The starting design was a nanobody set against a largely helical surface of its target, a YbaB/EbfC family DNA-binding protein from Nocardiopsaceae. All structures and binding effects described here were computed, not measured.

Target sequence: MSGWEERNERELARLQRTLREVEDASATLEEATEEAVSKNRLVAATVDATGDLVDLKFHTQSYRDMAPTELASAIKDVVNRARARMADRVTELYRPFAPEGIDMGEVMKGTFDTGALFRGLGVEPPR

Starting nanobody: QLQLVESGGGLVQAGGSLRLSCTASGFALAMGWFRQGPGKEREFVASIFIASGRTYYADSVKGRFTISRDNAKNTLYLQMNSLKSEDTAVYYCAAALFGRPRNEKTYDYWGKGTRVTVSS

The two are predicted to dock like this:
Amino acid sequence: MSGWEERNERELARLQRTLREVEDASATLEEATEEAVSKNRLVAATVDATGDLVDLKFHTQSYRDMAPTELASAIKDVVNRARARMADRVTELYRPFAPEGIDMGEVMKGTFDTGALFRGLGVEPPR
Amino acid sequence: QLQLVESGGGLVQAGGSLRLSCTASGFALAMGWFRQGPGKEREFVASIFIASGRTYYADSVKGRFTISRDNAKNTLYLQMNSLKSEDTAVYYCAAALFGRPRNEKTYDYWGKGTRVTVSS
């Protein structure tokens, strides 16, 4: 076997190992959720790894004492903060695999060029 | 643009078998099958991670359906055995660059679907 063929085999094996590690990281997000609680602790929101709201909870009946605009603001705040916490978690999970300059938080928000991630892994992105 | 082309749908009697195929035009981290029955929301059926070959199945099809892939042909298969009338649906092939193998929202690319009708 030539040195070229040995080098190519090692590089392919490294890529395959990296892709399996990315798959493992992705699998952990299947059940992942993040929660945020309002300042007065009356409202809690829970989101999944895509940022979808999966639970909205009122801990007591005290929300009835809030003006409608105050309650709406509290709900909006906890949903946005839960989404921010999940975005941070996804960013940290994929950080070992991200090429320099890739913002995995932006991947969650849909503003990220996934082609750059694949090029960093040495794979041609889908067109 | 990853393109996905399904085939193999058709009419089959209950208890019978059918194999769906999906040819992909490029790389994906995961591929899977989803289905939408009459008047129902689209639901997960089965998926596979491309590098490891790890598979996932909906409880409703576990033991009856088998997902597999031919890497040389870049083709995904769904072998469906012991078919029931409840399996009647349009079956969609899907591919993901990232994410959760069971979660529809992580799949970025979708085929047009192939219809499976199971008669009694």

Binder residues L29, F49, A51 and S52 gathered around target E23, while binder F98 lay among hydrophobic side chains near target Y94. Binder R100, P101 and R102 met target E30, and salt bridges joined binder R54, R100 and K105 to target D24, D48 and D52, respectively. Below, residues belong to the binder unless marked as the target's.

## Design 1: F49H and R102N

F49 had rested against target E23, and R102 had met target E30 through packing and a backbone hydrogen bond. Replacing them with histidine and asparagine was predicted to be deleterious. No reliable pose emerged, so contacts could not explain the loss.

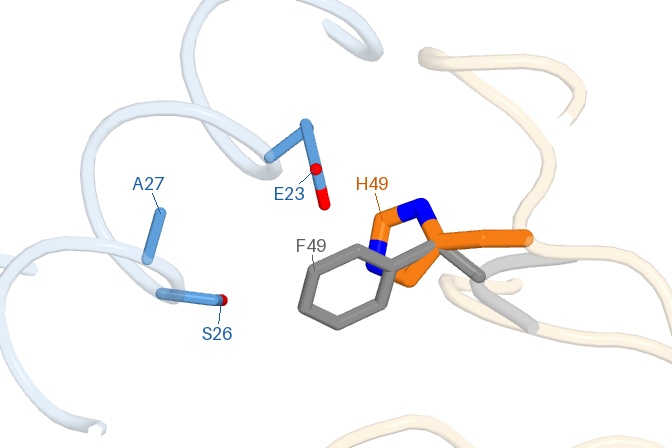
F49H beside target E23, S26 and A27, with the old side chain in gray, the new one in orange and target residues in blue. Dashes in these pictures mark polar contacts in a single prediction; the text goes by what most predictions agree on, which may be fewer bonds.

## Design 2: R102N and Y109K

R102N again shortened the side chain beside target E30, this time with Y109K, which replaced a tyrosine that grazed target P126. The design ranked worse and could not be placed with confidence. Suspicion fell on the recurring R102N, although it had not been tested alone.

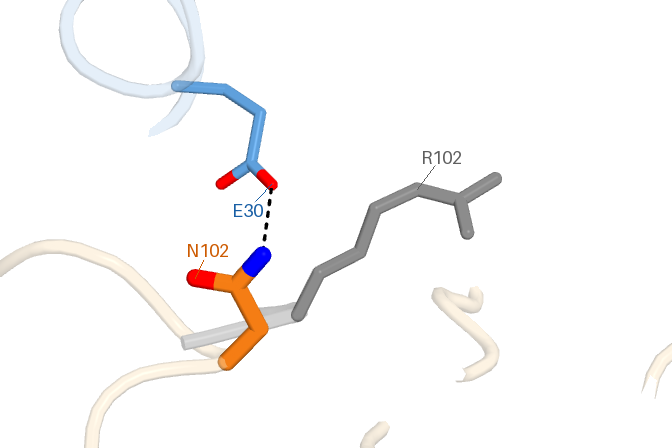
R102N next to target E30.

## Design 3: G99R

G99, in faint contact with target S26 and Y94, became arginine. The result was a poorer predicted binder with no dependable pose. The loop may have needed glycine's small size or its backbone freedom.

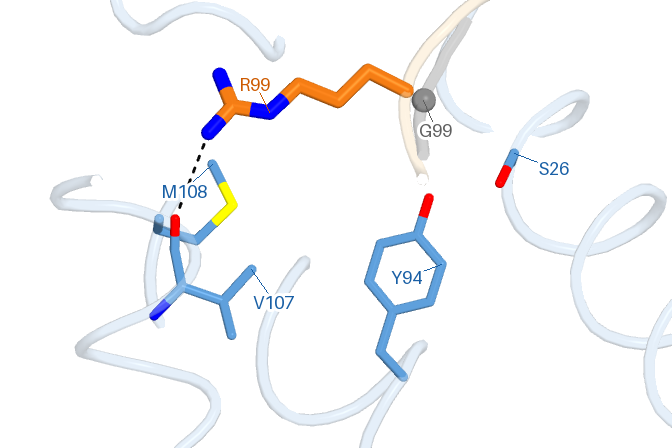
G99R with target S26, Y94, V107 and M108.

## Design 4: F98P and K105V

F98P removed a ring that touched target Y94, M104, T114 and L117, and K105V removed the charge paired with target D52. The modelled interaction got weaker, and its geometry was uncertain. Losing either the hydrophobic contact or the salt bridge could have been responsible.

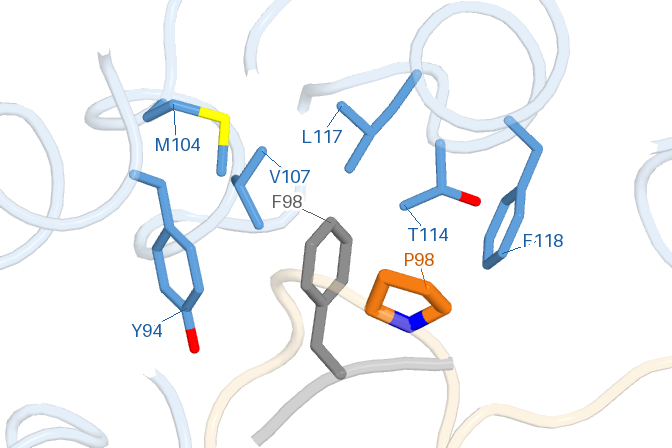
F98P, overlaid on the parent's pose, among target Y94, M104, T114 and L117.

## Design 5: F49M and Y56R

Methionine replaced F49 beside target E23, and arginine replaced Y56, which had brushed target A27. This design was predicted to bind more weakly. With no trustworthy pose, the cost could not be traced to either lost ring.

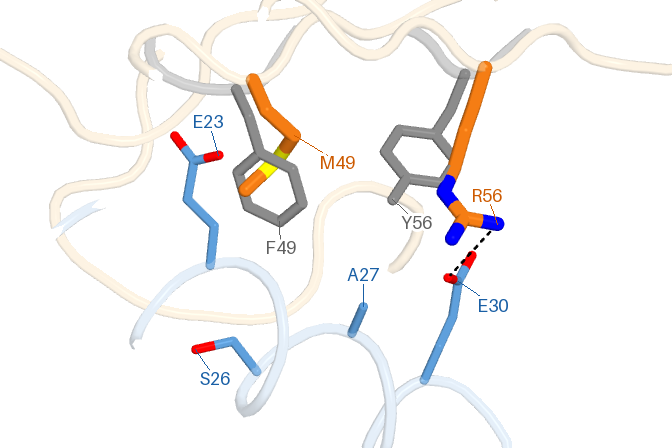
F49M and Y56R near target E23, S26, A27 and E30.

## Design 6: A51V

A51 had touched target L19 and hydrogen-bonded to target E23 through its backbone. Enlarging it to valine was predicted to be beneficial, and this design became the parent sequence.

V51 kept both interactions and also packed against target R20 and E23. Charged residues have nonpolar stems, and valine's added methyl groups probably covered these better. Elsewhere, R102 gained a salt bridge to target E30, while R100 lost its bridge to target D48.

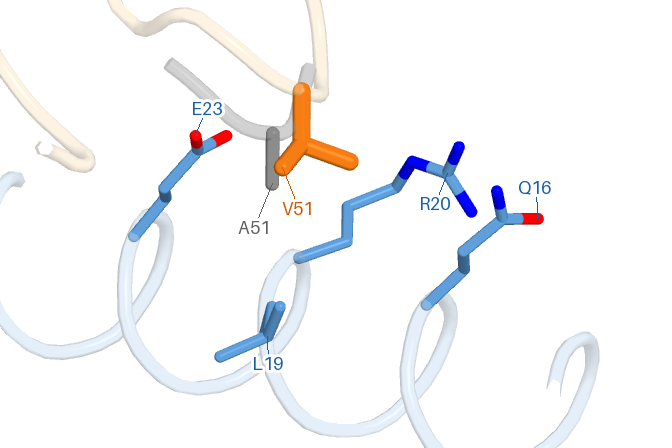
A51V facing target Q16, L19, R20 and E23.

## Design 7: F98P

In the new parent sequence, F98 lay against target V22, Y94 and L117. F98P, now made alone, ranked far worse and gave no reliable pose. Proline both removes the aromatic ring and restricts the backbone, and either could have mattered.

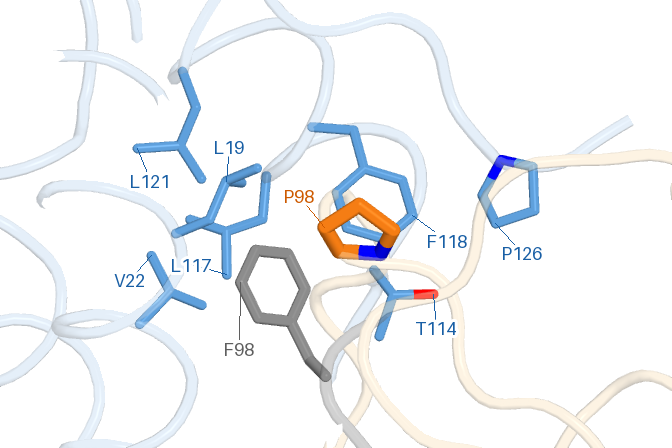
F98P, superimposed on the parent's pose, near target V22, L117 and F118.

## Design 8: F49R and F98Y

F49R put a charge where the ring had met target E23, S26 and A27, and F98Y added a hydroxyl to the ring beside target V22, Y94 and L117. Together they were predicted to be strongly deleterious. The binder's placement was unresolved, though added polarity may have suited one or both sites poorly.

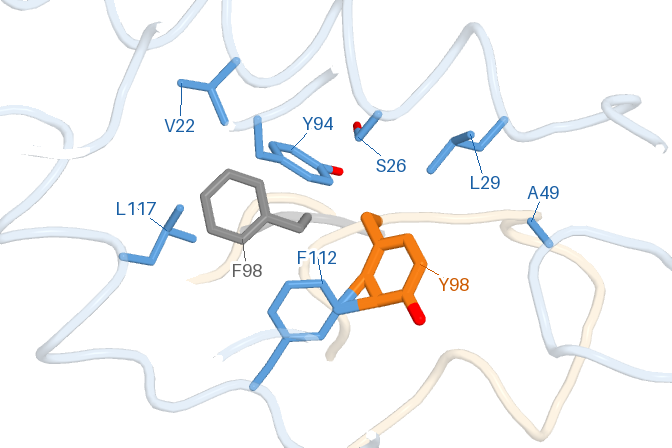
F98Y among target V22, S26, Y94 and L117.

## Design 9: F98N

F98N substituted a small polar amide for the ring contacting target V22, Y94 and L117. The modelled interaction became much weaker, with no convincing pose. Since asparagine lacks proline's backbone constraint, loss of the large nonpolar side chain seemed the common cause.

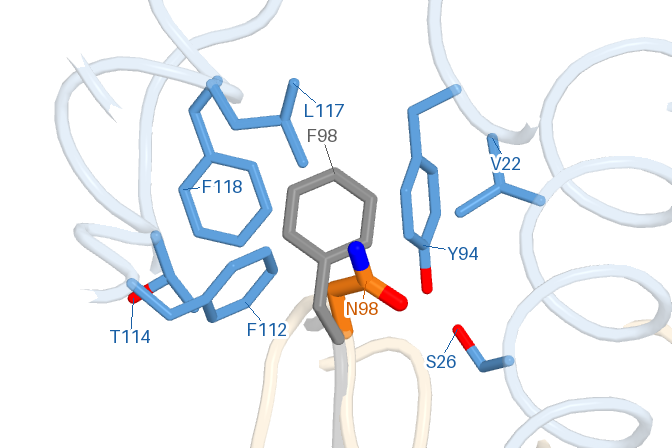
F98N, placed on the parent's pose, with target V22, Y94 and L117.

## Design 10: A96G and R100H

A96, which had no persistent target contact, became glycine. R100, which had touched target L29 and A49 and hydrogen-bonded to target T50, became histidine. The design ranked better, and both mutations were carried forward.

The binder shifted, setting H100 against target A27, L29 and E30. The G99 backbone gained a hydrogen bond to target Y94 and N103 reached target T50, although P101 packing and the R102 backbone bond to target E30 were lost. A more compact residue at 100 or more flexibility at 96 may have let the loop settle differently.

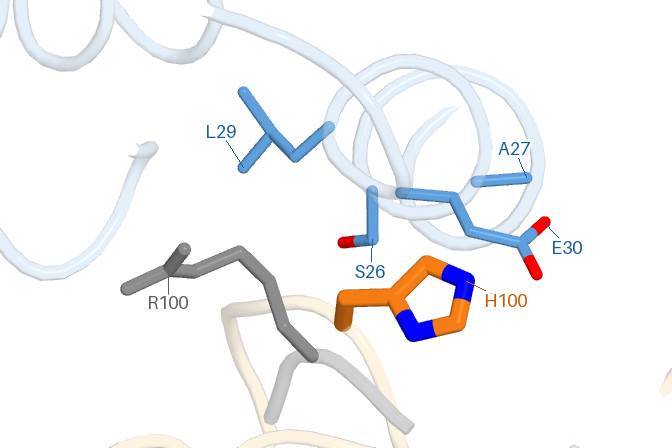
R100H beside target A27, L29 and E30, with the old binder overlaid on the new pose.

## Design 11: L29F and F49H

Binder L29, which had contacted target L19, V22 and E23, became phenylalanine, while F49, against target E23, S26 and A27, became histidine. This was a much poorer predicted binder. No pose was secure enough to show whether bulk at 29 or polarity at 49 was to blame.

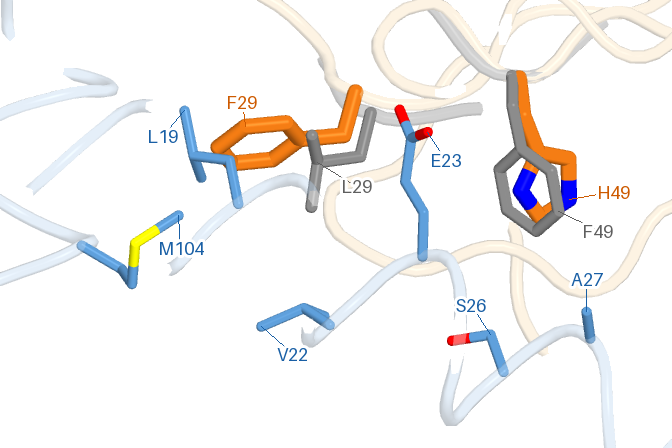
L29F and F49H, mapped onto the parent's pose, along target L19, V22, E23 and A27.

## Design 12: F98I

F98I exchanged the ring lying on target V22 and Y94 for a branched aliphatic group. The mutation was predicted to be deleterious. I98 touched target Y94 and L117 but not V22, and gains elsewhere, including a salt bridge from R54 to target D24, did not compensate. Hydrophobicity alone was apparently no substitute for phenylalanine's reach and flat shape.

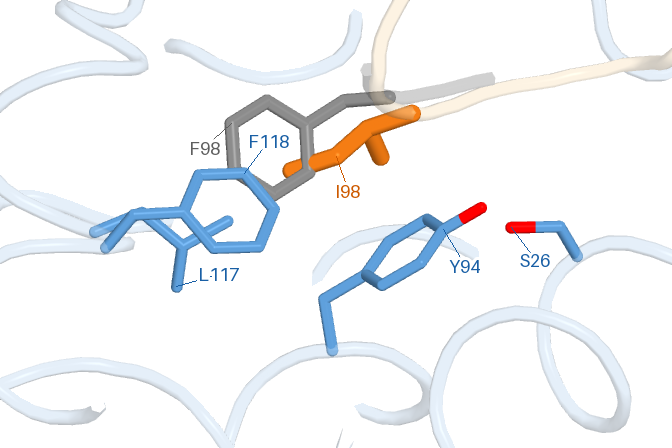
F98I near target Y94, L117 and F118, with the old binder superimposed on the new pose.

## Design 13: L97W and H100P

Tryptophan replaced L97, which had only skimmed target V22, and proline replaced H100, which had lain on target A27, L29 and E30. Predicted to bind more tightly, this design became the parent sequence.

In a shifted pose, P100 nestled against target L29, E30, A49 and T50, while P101 packing and the R102 backbone bond to target E30 returned. W97 made only light contact with target L19, V22 and S26. Consecutive prolines may have held the loop in a complementary shape, but the two mutations were not tested separately.

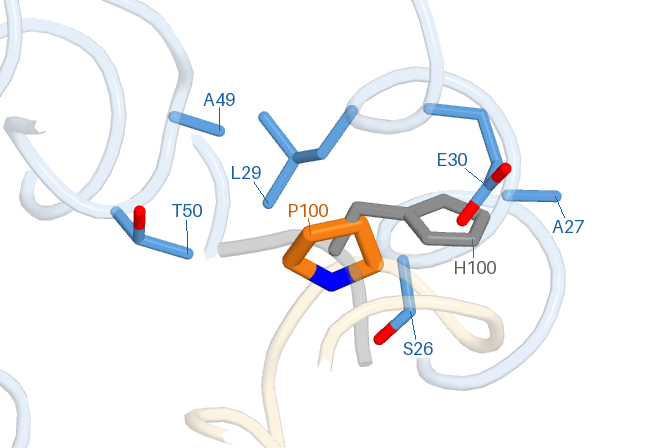
H100P with target L29, E30, A49 and T50.

## Design 14: L29H and Y109R

L29H altered the binder leucine spanning target L19, V22 and E23, and Y109R altered a residue with no lasting target contact. The pair ranked worse. As the pose moved, H29 retained only target E23, R109 grazed target D113, and W97 reached target T114. The lost hydrophobic contacts at binder position 29 offered the likeliest explanation.

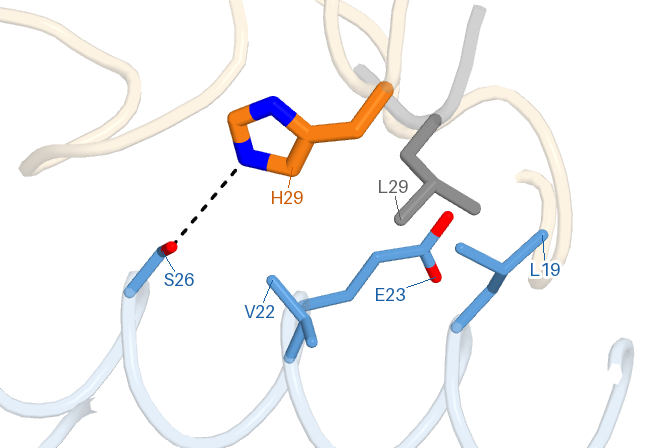
Binder L29H opposite target L19, V22, E23 and S26.

## Design 15: G26R and F49I

G26, which had no stable contact with the target, became arginine, and F49, on target E23 and S26, became isoleucine. Binding was predicted to be far weaker. No credible pose was available to explain why.

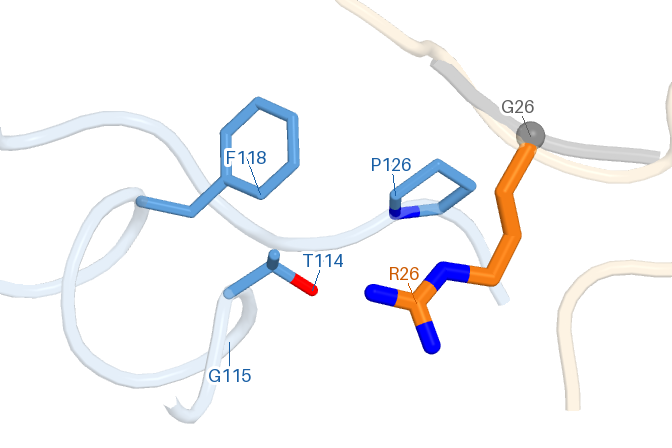
G26R near target T114, F118 and P126.

## Design 16: G26I and R102Y

G26I gave the same glycine a branched side chain, while R102Y replaced an arginine that held target E30 by packing, a backbone hydrogen bond and a salt bridge. The design ranked far worse.

The binder moved, and I26 reached target P126. Y102 lay against target E30 and hydrogen-bonded to its backbone, but could not form the salt bridge. P100 also lost contact with target E30, A49 and T50. These losses probably outweighed the new contact.

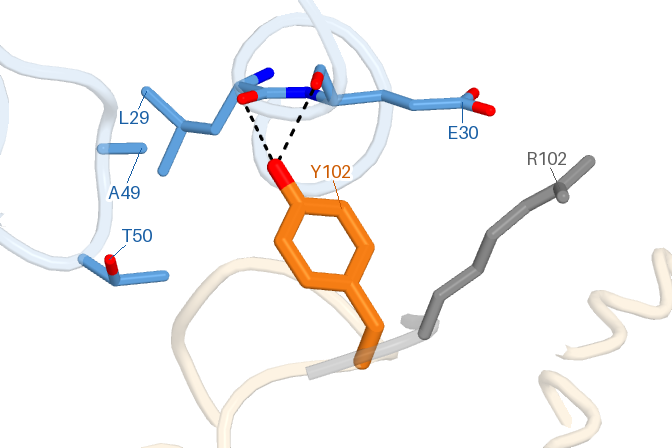
R102Y beside target L29, E30, A49 and T50.

## Design 17: L29F and V51D

L29F enlarged the binder residue on target L19, V22 and E23, and V51D put an acid in place of the valine on target L19, R20 and E23. The modelled interaction got much weaker.

In the altered pose, F29 no longer touched target E23. D51 formed a salt bridge with target R20 but also sat close to the negative charge of target E23. Repulsion may have outweighed that bridge, although F29 could have shared the blame.

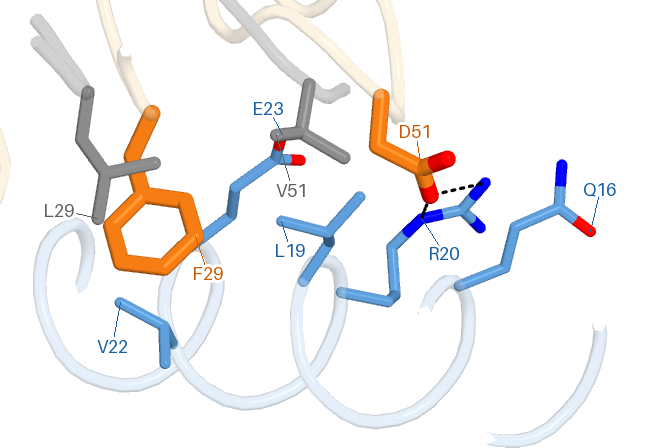
V51D and L29F against target L19, R20, V22 and E23.

## The resulting nanobody

Design 13 was the best overall, carrying A51V, A96G, L97W and R100P relative to the start. It ranked far better than the starting design, and its interface was predicted with moderate confidence.

Final sequence: QLQLVESGGGLVQAGGSLRLSCTASGFALAMGWFRQGPGKEREFVASIFIVSGRTYYADSVKGRFTISRDNAKNTLYLQMNSLKSEDTAVYYCAAGWFGPPRNEKTYDYWGKGTRVTVSS

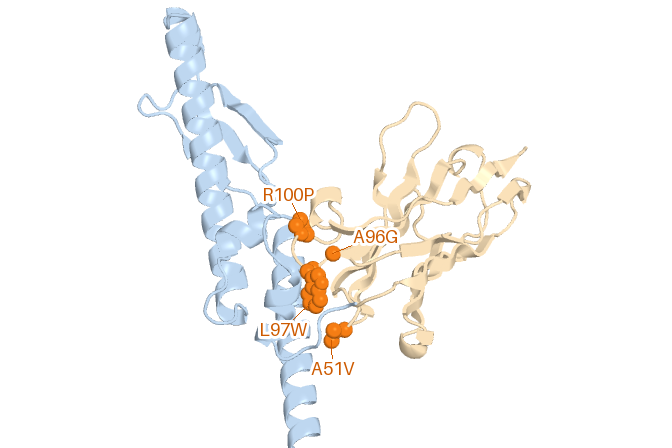
The final complex, with the target in pale blue, the binder in pale orange and side chains that differ from the start as orange spheres.

## What the predictions favored

Along the target helix from L19 to S26, the predictions favored nonpolar packing by binder leucine 29, phenylalanine 49 and valine 51, with the backbone of residues 50 to 52 hydrogen-bonding to target E23. The evidence for valine was the most direct, since positions 29 and 49 changed only alongside others. Near target V22 and Y94, they favored phenylalanine at 98 and glycine at 99, both supported by single mutations. Around target E30 and T50, the preferred loop had a compact proline at 100, with R102 and K105 supplying positive charges for target E30 and D52.

The changes to avoid, by these predictions, were replacing F98 and putting arginine at 99. Paired mutations also argued, less directly, against replacing binder L29 or F49, removing the charge at 102, or placing an acid at 51 beside target E23.